Side-chain swaps in an antibody Fv modelled against a Pseudonocardiaceae carrier domain

The target was a carrier domain-containing protein from Pseudonocardiaceae, possibly a single domain of it.

Target sequence: MAAPTRDEVFAVLKEQVLAVAPDLDPVAVVPGASMAELGVDSLDRVDVVVAAVEALGVDAPLHGLGRAANLGELTELLRAGVAP

Starting heavy and light chains, each numbered sequentially: VH: DVQLQESGPSLVKPSQTLSLTCSVTGDVRLVFLLSWIRKFPGNRLEYMGYVNYEDETKYNPSLKSRISITRDTSKNQYYLDLNSVTTEDTATYYCANGALEYWGQGTLVTVSA VL: DIVLTQSPATLSVTPGNSVSLSCRASQSVGTKLHWYQQKSHESPRLLIKAASTLQSGIPSRFSGSGSGTDFTLSINSVETEDFGMYFCQQRGGFPLTFGGGTKLEIK

In silico complex, binder last:
Amino acid sequence: MAAPTRDEVFAVLKEQVLAVAPDLDPVAVVPGASMAELGVDSLDRVDVVVAAVEALGVDAPLHGLGRAANLGELTELLRAGVAP
Amino acid sequence: DVQLQESGPSLVKPSQTLSLTCSVTGDVRLVFLLSWIRKFPGNRLEYMGYVNYEDETKYNPSLKSRISITRDTSKNQYYLDLNSVTTEDTATYYCANGALEYWGQGTLVTVSA
Amino acid sequence: DIVLTQSPATLSVTPGNSVSLSCRASQSVGTKLHWYQQKSHESPRLLIKAASTLQSGIPSRFSGSGSGTDFTLSINSVETEDFGMYFCQQRGGFPLTFGGGTKLEIK
């Protein structure tokens, strides 16, 4: 099966962000935004990452997930962890 | 895999500070947020709080200013301090990652005169 | 705090039979409800995440359902290794809270 594109991975990540913060305007959930700036607390950020890892089939461990500056960087980290 | 293990005294006297250490081995990157949970006699579980990768903390209001959670990244260790303990703080104390998927084995702390 | 009420407190079952365990929340937690098993002298083990997602390595005889305030953990054809304590845990509000538990024991 083909590896997911950046846009496909971001779409999964965005879905998980909106799942923990359903009151967020979907327009605000863009690659340049961080979960902290969107008001997602530390525990909900963990939930987003775990759900995205599971949905994408990412093999743990993932380097630097907690240090991603924004959702775009997190998307690239998740994408790099998807097994072929 | 990651392993977490609690350590510290098993007996603490009332009014003292209960101090515990959680040591993390294996893939320490899976523990970028560390939680403390305790289980009282009678099987009641209480979430105590966390410290994250950026040293941000959040504590259960039931513990008010009695609780402090800190970490030492050079040792991959996390610490729980609970001040002014009473016999009602007797419990098994666990550390766990932020997803509460990886737990330590637990350590029983008895508070008794 | 969000109170989780588990029932029954104790459930006696003959191996091979099926059971359902209830968890009710004092306010909606959406699907942010998780189920744990804890056997004697062991740490809690995550079974079901987000109300219904079966965790890797957990037998398919376990399943979860519900949303909002009413949640169920089901075990089809209980095996002897399944006896122990079961806890629900919510992440819909802080502090995180756990239910009082259901003890599953051999009849």
């Amino acid at each position: 099966m083909a590896a997911p594109t950046r846009d496909e991975v971001f779409a999964v990540l965005k879905e998980q962000v909106l799942a923990v913060a359903p009151d967020l305007d979907p327009v605000a959930v863009v690659p340049g935004a961080s979960m902290a700036e969107l008001g997602v607390d530390s525990l909900d950020r963990v939930d987003v990452v775990v759900a995205a890892v599971e949905a994408l089939g990412v093999d743990a461990p993932l380097h630097g997930l907690g240090r991603a500056a924004n959702l775009g960087e997190l998307t690239e980290l998740l994408r790099a962890g998807v097994a072929p | 895999d990651v392993q977490l293990q609690e350590s510290g005294p098993s007996l603490v006297k009332p009014s003292q500070t209960l101090s515990l250490t959680c040591s993390v081995t294996g893939d320490v990157r899976l523990v970028f947020l560390l939680s403390w949970i305790r289980k009282f006699p009678g099987n009641r579980l209480e979430y105590m709080g966390y410290v994250n990768y950026e040293d941000e903390t959040k504590y259960n209001p039931s513990l008010k200013s009695r609780i402090s959670i800190t970490r030492d990244t050079s040792k991959n260790q996390y610490y729980l301090d609970l001040n002014s303990v009473t016999t009602e703080d007797t419990a098994t104390y666990y550390c766990a990652n932020g997803a509460l998927e990886y737990w330590g084995q637990g350590t029983l702390v008895t508070v008794s005169a | 705090d969000i109170v989780l009420t588990q029932s029954p407190a104790t459930l006696s079952v003959t191996p091979g039979n099926s059971v359902s365990l209830s968890c009710r929340a004092s306010q909606s937690v959406g699907t942010k409800l998780h189920w744990y098993q804890q056997k004697s002298h062991e740490s809690p083990r995550l079974l079901i995440k987000a109300a219904s997602t079966l965790q890797s390595g957990i037998p398919s005889r376990f399943s979860g359902s519900g949303s909002g305030t009413d949640f169920t953990l089901s075990i089809n054809s209980v095996e002897t290794e399944d006896f122990g304590m079961y806890f629900c845990q919510q992440r819909g509000g802080f502090p995180l809270t756990f239910g009082g538990g259901t003890k599953l024991e051999i009849k």

None of these antibodies was made or assayed, and every structure and binding effect described here is a prediction.

The first round swapped heavy Y to L at position 50, heavy Y to E at position 53 and light Q to P at position 55. In the starting design, which served as the parent, heavy Y50 lay against target S42 and L43, heavy Y53 packed and hydrogen-bonded with target R67, and light Q55 grazed target E54. The variant was predicted to bind less well than the parent, and it had no reliable pose. Removing two aromatic rings may have cost too much packing surface.

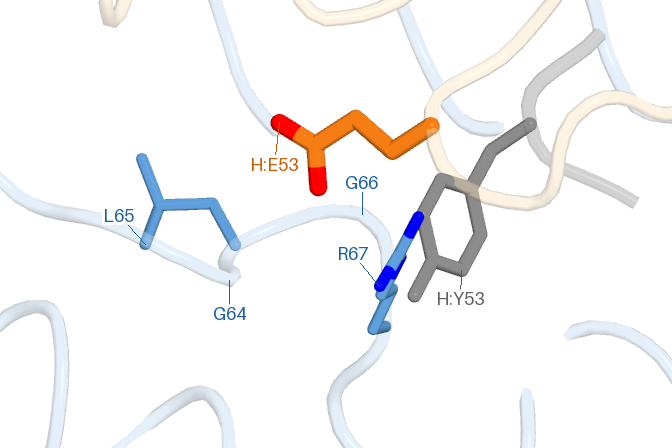
Heavy Y to E at position 53 near target G66 and R67, with old side chains in gray, new ones in orange and target residues in blue. Dashes in these pictures mark polar contacts in a single prediction; only those that persist from model to model count as bonds in the text.

Round 2 combined heavy E to D at position 56, heavy A to Q at position 99 and light K to Y at position 32. Heavy E56 had brushed target S42 and R45, heavy A99 had brushed target V46 and V50, and light K32 had formed a salt bridge with target D44. Modeling suggested that the binder lost affinity. It could not be placed with confidence, and although tyrosine cannot replace lysine in a salt bridge, the other swaps may also have contributed.

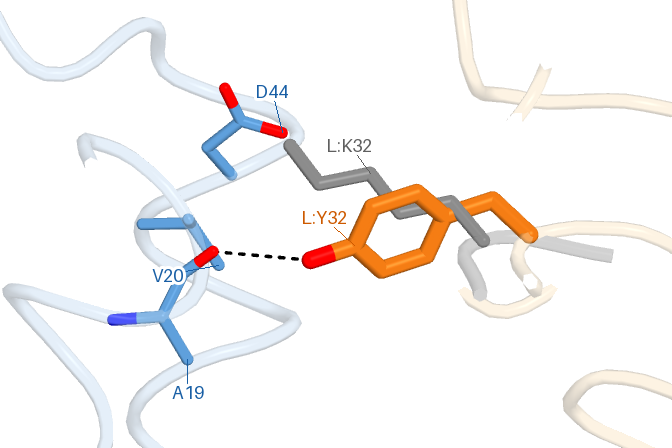
Light K to Y at position 32, with target A19, V20 and D44.

Round 3 swapped heavy D to N at position 27, heavy Y to Q at position 50 and light L to F at position 96. Heavy D27 had rested on target P61, heavy Y50 on target S42 and L43, and light L96 on that same leucine. After these swaps, the predicted affinity was lower. No dependable pose emerged, perhaps because the packing around target L43 was disturbed from both chains.

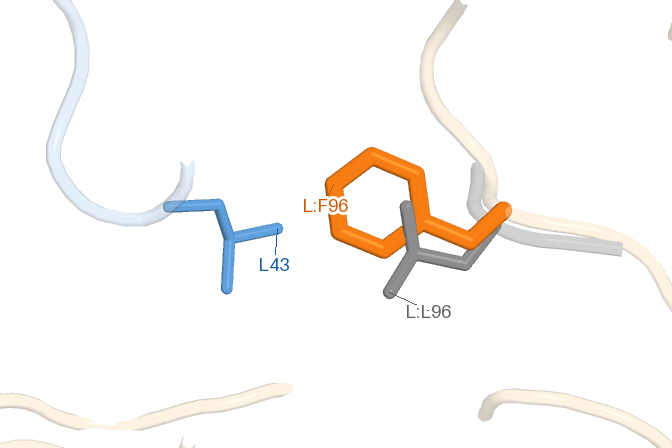
Light L to F at position 96, beside target L43.

Round 4 introduced heavy R to T at position 29, heavy G to D at position 98 and light Q to E at position 55. Heavy R29 had packed and hydrogen-bonded with target H63, while heavy G98 only skimmed target L43 and V46, and light Q55 target E54. The variant's predicted binding far outperformed that of the parent, and it became the new parent.

In a shifted pose, heavy T29 packed on target P61 and heavy D98 on target V50, while light E55 made no lasting contact. Heavy F32 reached target V53, and heavy Y50 gained hydrogen bonds to target S42 and the L43 backbone. Heavy Y53 left target R67, and light R91 and L96 loosened their hold on target L43. The gain plausibly came from seating heavy F32 among hydrophobic side chains, but no single swap could be credited.

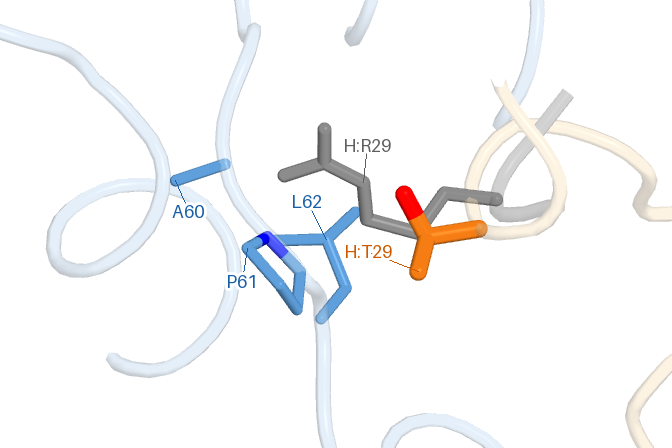
Heavy R to T at position 29, with target A60, P61 and L62.

Round 5 changed three heavy residues: T to R at position 29, D to G at position 98 and A to S at position 99. T29 had contacted target P61, D98 had contacted target V50, and A99 had no regular partner. Modeling indicated a large loss of affinity. As the pose moved, heavy R29 met target L62, heavy G98 grazed target D47, and the heavy S99 backbone bonded to that aspartate. Heavy F32 slipped from target V53 to V46, and heavy Y50 and N52 lost their bonds to the target backbone. The reversions probably undid the earlier seating, although the serine's part could not be separated.

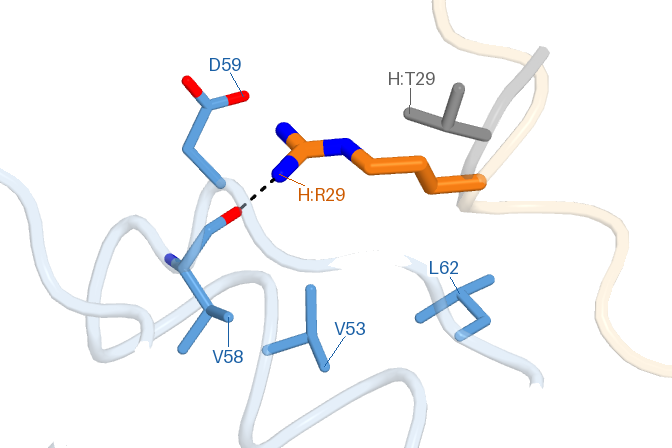
Heavy T to R at position 29, with target V53, V58, D59 and L62.

Round 6 made the heavy swaps T to R at position 29, L to F at position 33 and N to L at position 52. T29 had lain on target P61, L33 and N52 on target V46, and N52 had also bonded to the target S42 backbone. Afterwards, the computed affinity was much lower, and the pose was uncertain. Leucine cannot make asparagine's side-chain hydrogen bond, and the two larger residues may have crowded the interface.

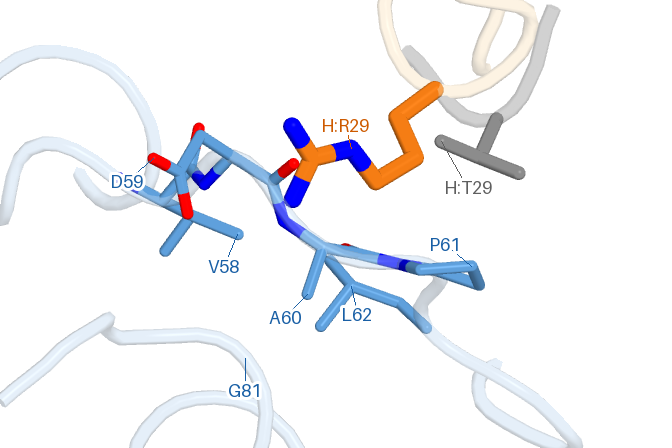
Heavy T to R at position 29, near target residues V58 to L62.

Round 7 tested heavy F to Y at position 32 alone. The phenylalanine had sat in a hydrophobic patch formed by target V49, V50, V53, L62 and L65. The variant's predicted binding roughly paralleled that of the parent, which was kept. The pose shifted, and the tyrosine instead packed on target V46 and G66 and hydrogen-bonded to target R45. Heavy D27 bonded to target H63 and the heavy V28 backbone to target R67, while heavy T29 left target P61 and heavy Y50 and N52 lost their backbone partners. The hydroxyl seemed to prefer polar surroundings, with new contacts offsetting the losses in this background.

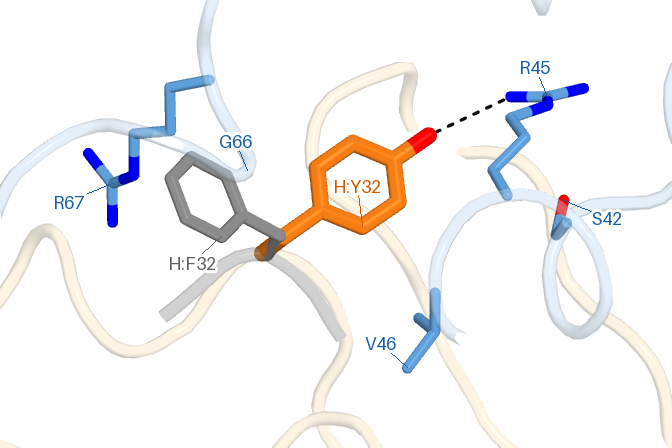
Heavy F to Y at position 32, with target R45, V46 and G66.

In round 8 the heavy swaps were L to Y at position 30, L to F at position 33 and E to R at position 54. L30 had lightly touched target V53 and V58, L33 had packed on target V46, and E54 had formed a salt bridge with target R45. According to the modeling, the binder lost much of its affinity and had no well-defined pose. Placing one arginine opposite another was a likely liability, as was the added bulk at heavy position 33.

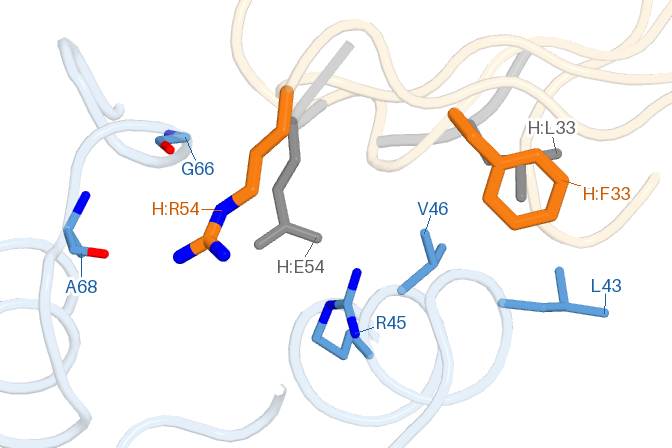
Heavy L to F at position 33 and E to R at position 54, with target L43, R45 and V46.

Round 9 brought together heavy F to Y at position 32, heavy Y to S at position 50 and light R to E at position 91. Heavy F32 had occupied the hydrophobic patch, heavy Y50 had bonded to target S42 and L43, and light R91 had packed on target L43 and paired with target D47. With these swaps, the expected affinity was far lower, and no convincing pose was found. Serine probably lacked the reach of tyrosine, and glutamate would have faced a like charge.

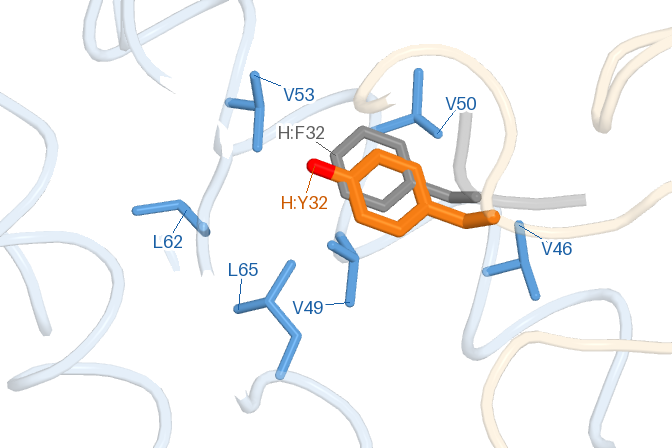
Heavy F to Y at position 32, with target V49, V50, V53, L62 and L65.

Round 10 swapped heavy T to I at position 29, L to I at position 30 and F to Y at position 32. These residues had respectively packed on target P61, brushed target V53 and V58, and filled the hydrophobic patch. The variant was predicted to underperform the parent. In its shifted pose, heavy I29 lay on target H63, heavy I30 had no steady partner, and heavy Y32 again sat on target V46 and G66. Heavy Y50, N52 and E56 gained contacts with target S42, but these apparently did not make up for the vacated patch and the lost bonds to the target backbone.

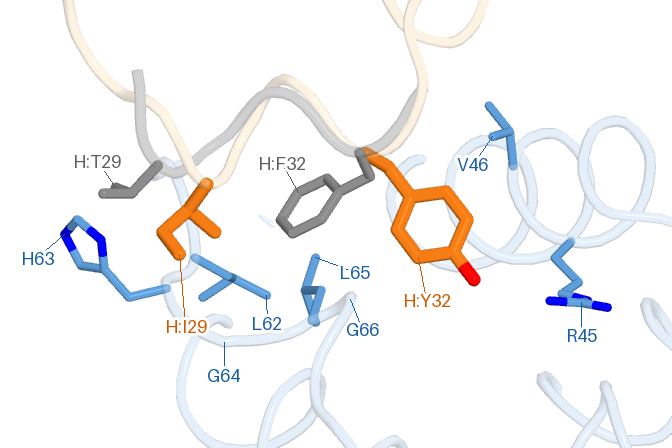
Heavy T to I at position 29 and F to Y at position 32, with target V46, H63 and G66.

Round 11 swapped only heavy L to K at position 100, where the leucine had made no consistent contact with the target. Modeling suggested a sharp fall in affinity. The lysine made none either, so direct contacts did not explain the result. Elsewhere, heavy F32 lost target V50, heavy Y50 and N52 lost their bonds to the target backbone, and light E55 approached the like-charged target E54. Light K32 and L96 picked up target V20 and L43, respectively. The leucine may have supported the loop or the pairing of the chains in a way that a charged residue could not.

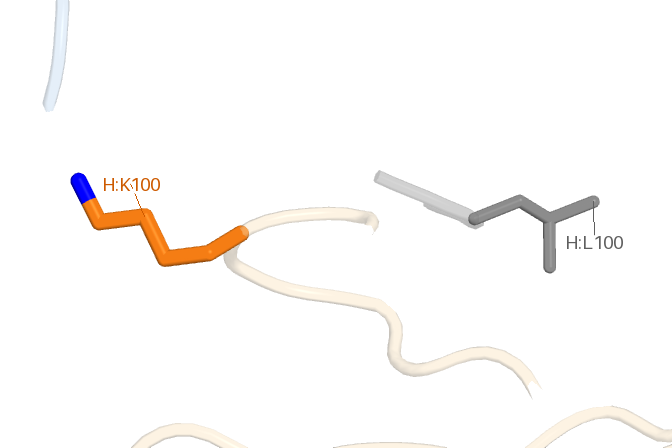
Heavy L to K at position 100, with no target residue near enough to be drawn.

Round 12 combined heavy F to M at position 32, E to Y at position 54 and D to L at position 98. F32 had filled the hydrophobic patch, E54 had paired with target R45, and D98 had rested on target V50. After the swaps, the predicted affinity was much lower, and the binder could not be reliably positioned. Exchanging a rigid ring for a flexible chain while also removing a salt bridge may have left it poorly anchored.

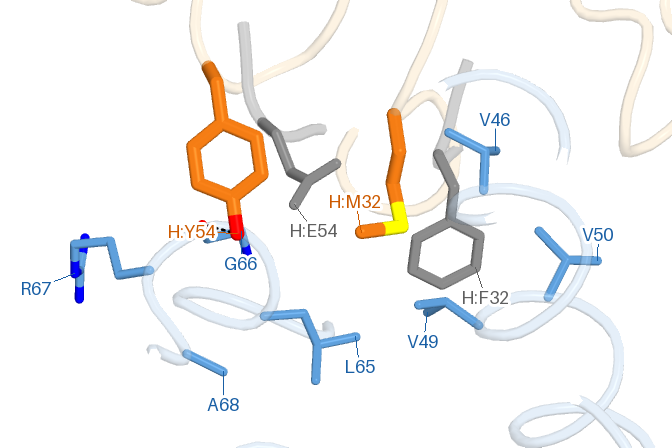
Heavy F to M at position 32 and E to Y at position 54, with target V49, V50, L65 and R67.

Round 13 swapped heavy L to R at position 30, where leucine had only grazed target V53 and V58. The variant's predicted binding outperformed that of the parent, and it was carried forward. The arginine packed on target V53 and hydrogen-bonded to the target V58 backbone, while heavy T29 gained packing and a backbone bond with target L62. Arginine probably suited this edge of the patch because its long stem could cover a valine while its polar tip reached an exposed carbonyl.

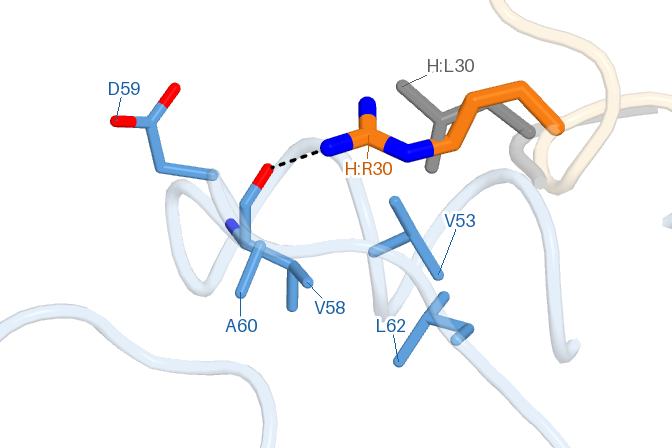
Heavy L to R at position 30, with target V53, V58 and L62.

Round 14 introduced heavy L to A at position 33, heavy Y to I at position 53 and light L to W at position 96. Heavy L33 had packed on target L43 and V46, heavy Y53 had covered target V46, V49, L65 and G66, and light L96 had just touched target L43. The modeling pointed to a large loss of affinity, with no trustworthy pose. The smaller heavy side chains probably left gaps around target V46, and the tryptophan may have been hard to accommodate.

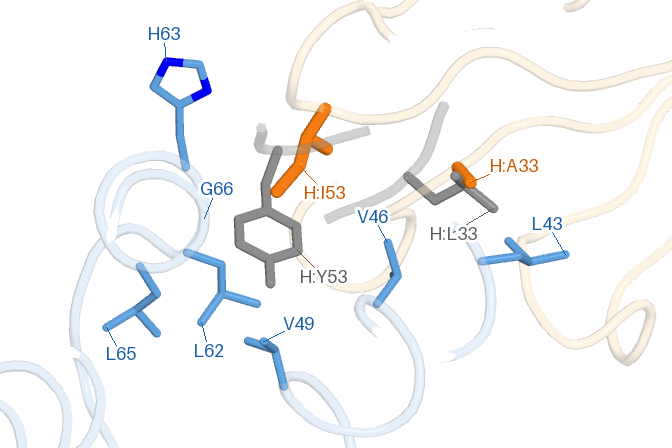
Heavy L to A at position 33 and Y to I at position 53, with target L43, V46, V49 and L65.

Round 15 swapped heavy R to S at position 30, F to Y at position 32 and K to R at position 58. R30 had held target V53 and V58, F32 had lain in the patch, and K58 had no stable partner. Following these swaps, the computed affinity was lower. The pose shifted, putting heavy S30 on target H63 and heavy Y32 against target R45, V46, G66 and R67. Heavy R58 formed a salt bridge with target D41, and the backbone of heavy V28, T29 and V31 bonded to target R67. These polar gains evidently fell short of replacing the patch and the hold of heavy T29 on target P61 and L62.

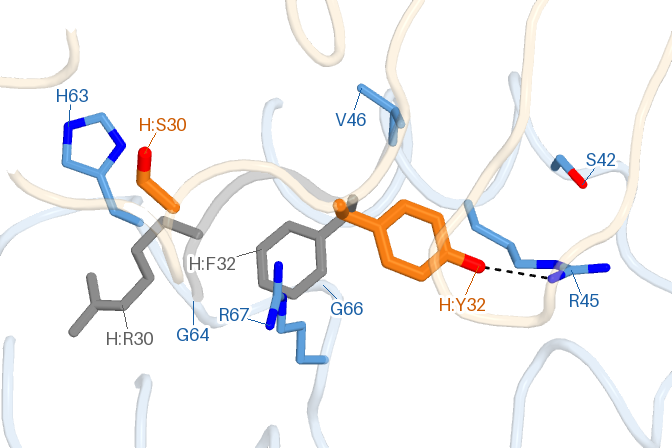
Heavy R to S at position 30 and F to Y at position 32, with target R45, V46, H63 and R67.

Round 16 returned to heavy F to Y at position 32 alone, now with heavy R30 present and the phenylalanine still in the hydrophobic patch. The variant was predicted to bind far less well than the parent. It adopted a different pose, with the tyrosine on target S42, V46 and G66 and bonded to target R45. The same swap had been neutral in round 7, and leaving the patch may have cost more once heavy R30 and T29 had strengthened that arrangement.

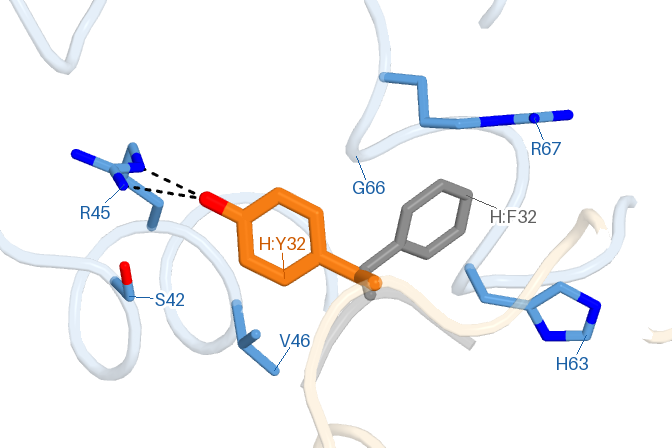
Heavy F to Y at position 32, with target S42, R45, V46 and G66.

Round 17 made the heavy swaps R to Y at position 30, Y to L at position 53 and E to T at position 54. R30 had engaged target V53 and V58, Y53 had covered target V46, V49, L65 and G66, and E54 had paired with target R45. Modeling suggested that affinity dropped steeply. In a shifted pose, heavy Y30 lay on target H63, heavy L53 merely brushed target R67, and heavy T54 had no lasting contact. Heavy T29 also left target P61 and L62. New contacts from heavy F32, L33 and Y50 to target G66, S42 and D41, respectively, appeared too little to replace the lost anchors.

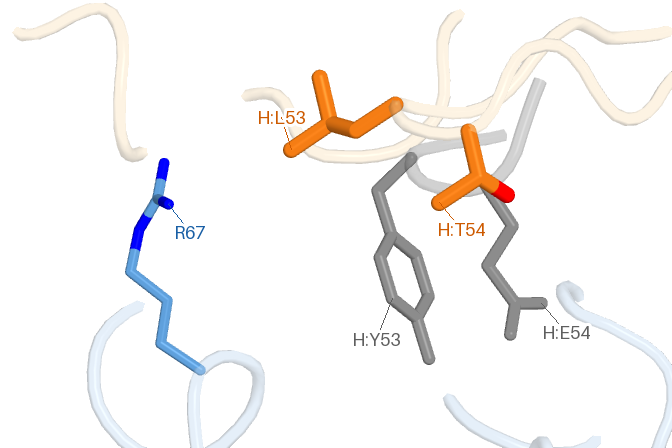
Heavy Y to L at position 53 and E to T at position 54, with target R67.

Round 18 swapped heavy Y to F at position 53, where the tyrosine had packed on target V46, V49, L65 and G66. After this swap, the predicted affinity was about the same, and the parent was retained. Phenylalanine covered the same residues, suggesting that the ring mattered here and the hydroxyl added little.

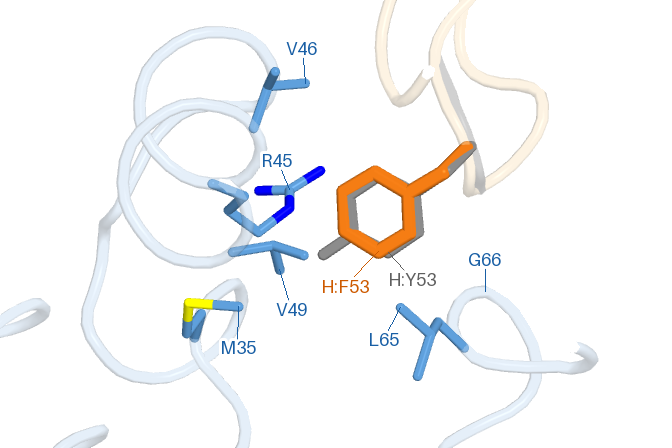
Heavy Y to F at position 53, with target V46, V49, L65 and G66.

The best design overall was that of round 13, which had a confidently modelled interface and was predicted to bind far better than the starting design. It carried heavy R to T at position 29, L to R at position 30 and G to D at position 98, together with light Q to E at position 55.

Final sequences: VH: DVQLQESGPSLVKPSQTLSLTCSVTGDVTRVFLLSWIRKFPGNRLEYMGYVNYEDETKYNPSLKSRISITRDTSKNQYYLDLNSVTTEDTATYYCANDALEYWGQGTLVTVSA VL: DIVLTQSPATLSVTPGNSVSLSCRASQSVGTKLHWYQQKSHESPRLLIKAASTLESGIPSRFSGSGSGTDFTLSINSVETEDFGMYFCQQRGGFPLTFGGGTKLEIK

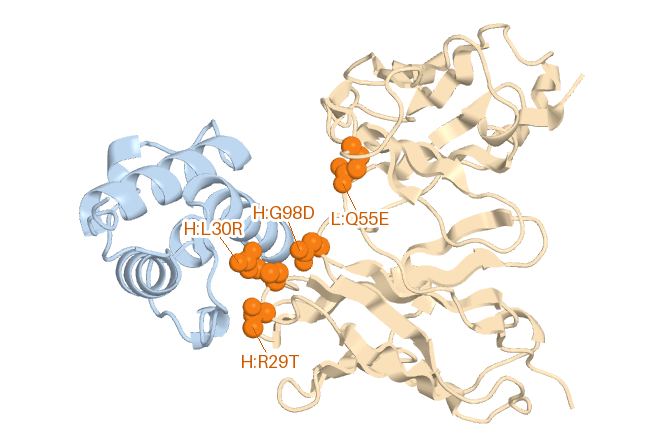
The final complex, with the target in pale blue, the binder in pale orange and side chains that differ from the start as orange spheres.

Taken together, the predictions favored a hydrophobic center held in place by polar contacts at its edges. The patch of target V49, V50, V53, L62 and L65 was best served by phenylalanine at heavy position 32, flanked by either aromatic ring tested at heavy position 53 and by heavy L33 over target L43 and V46. On one side, heavy R30 and the small, polar heavy T29 reached the backbone of target V58 and L62, with heavy D98 resting on target V50 nearby. On the other, heavy Y50 and N52 hydrogen-bonded to target S42 and L43, acidic heavy E54 and E56 met target R45, and basic light R91 met target D47.

The predictions argued most directly against lysine at heavy position 100 and, once heavy R30 was present, tyrosine at heavy position 32. More tentatively, because these swaps came in groups, they disfavored reversing the charges opposite target R45 and D47, removing the rings at heavy positions 50 and 53, resizing heavy L33, and restoring arginine at heavy position 29.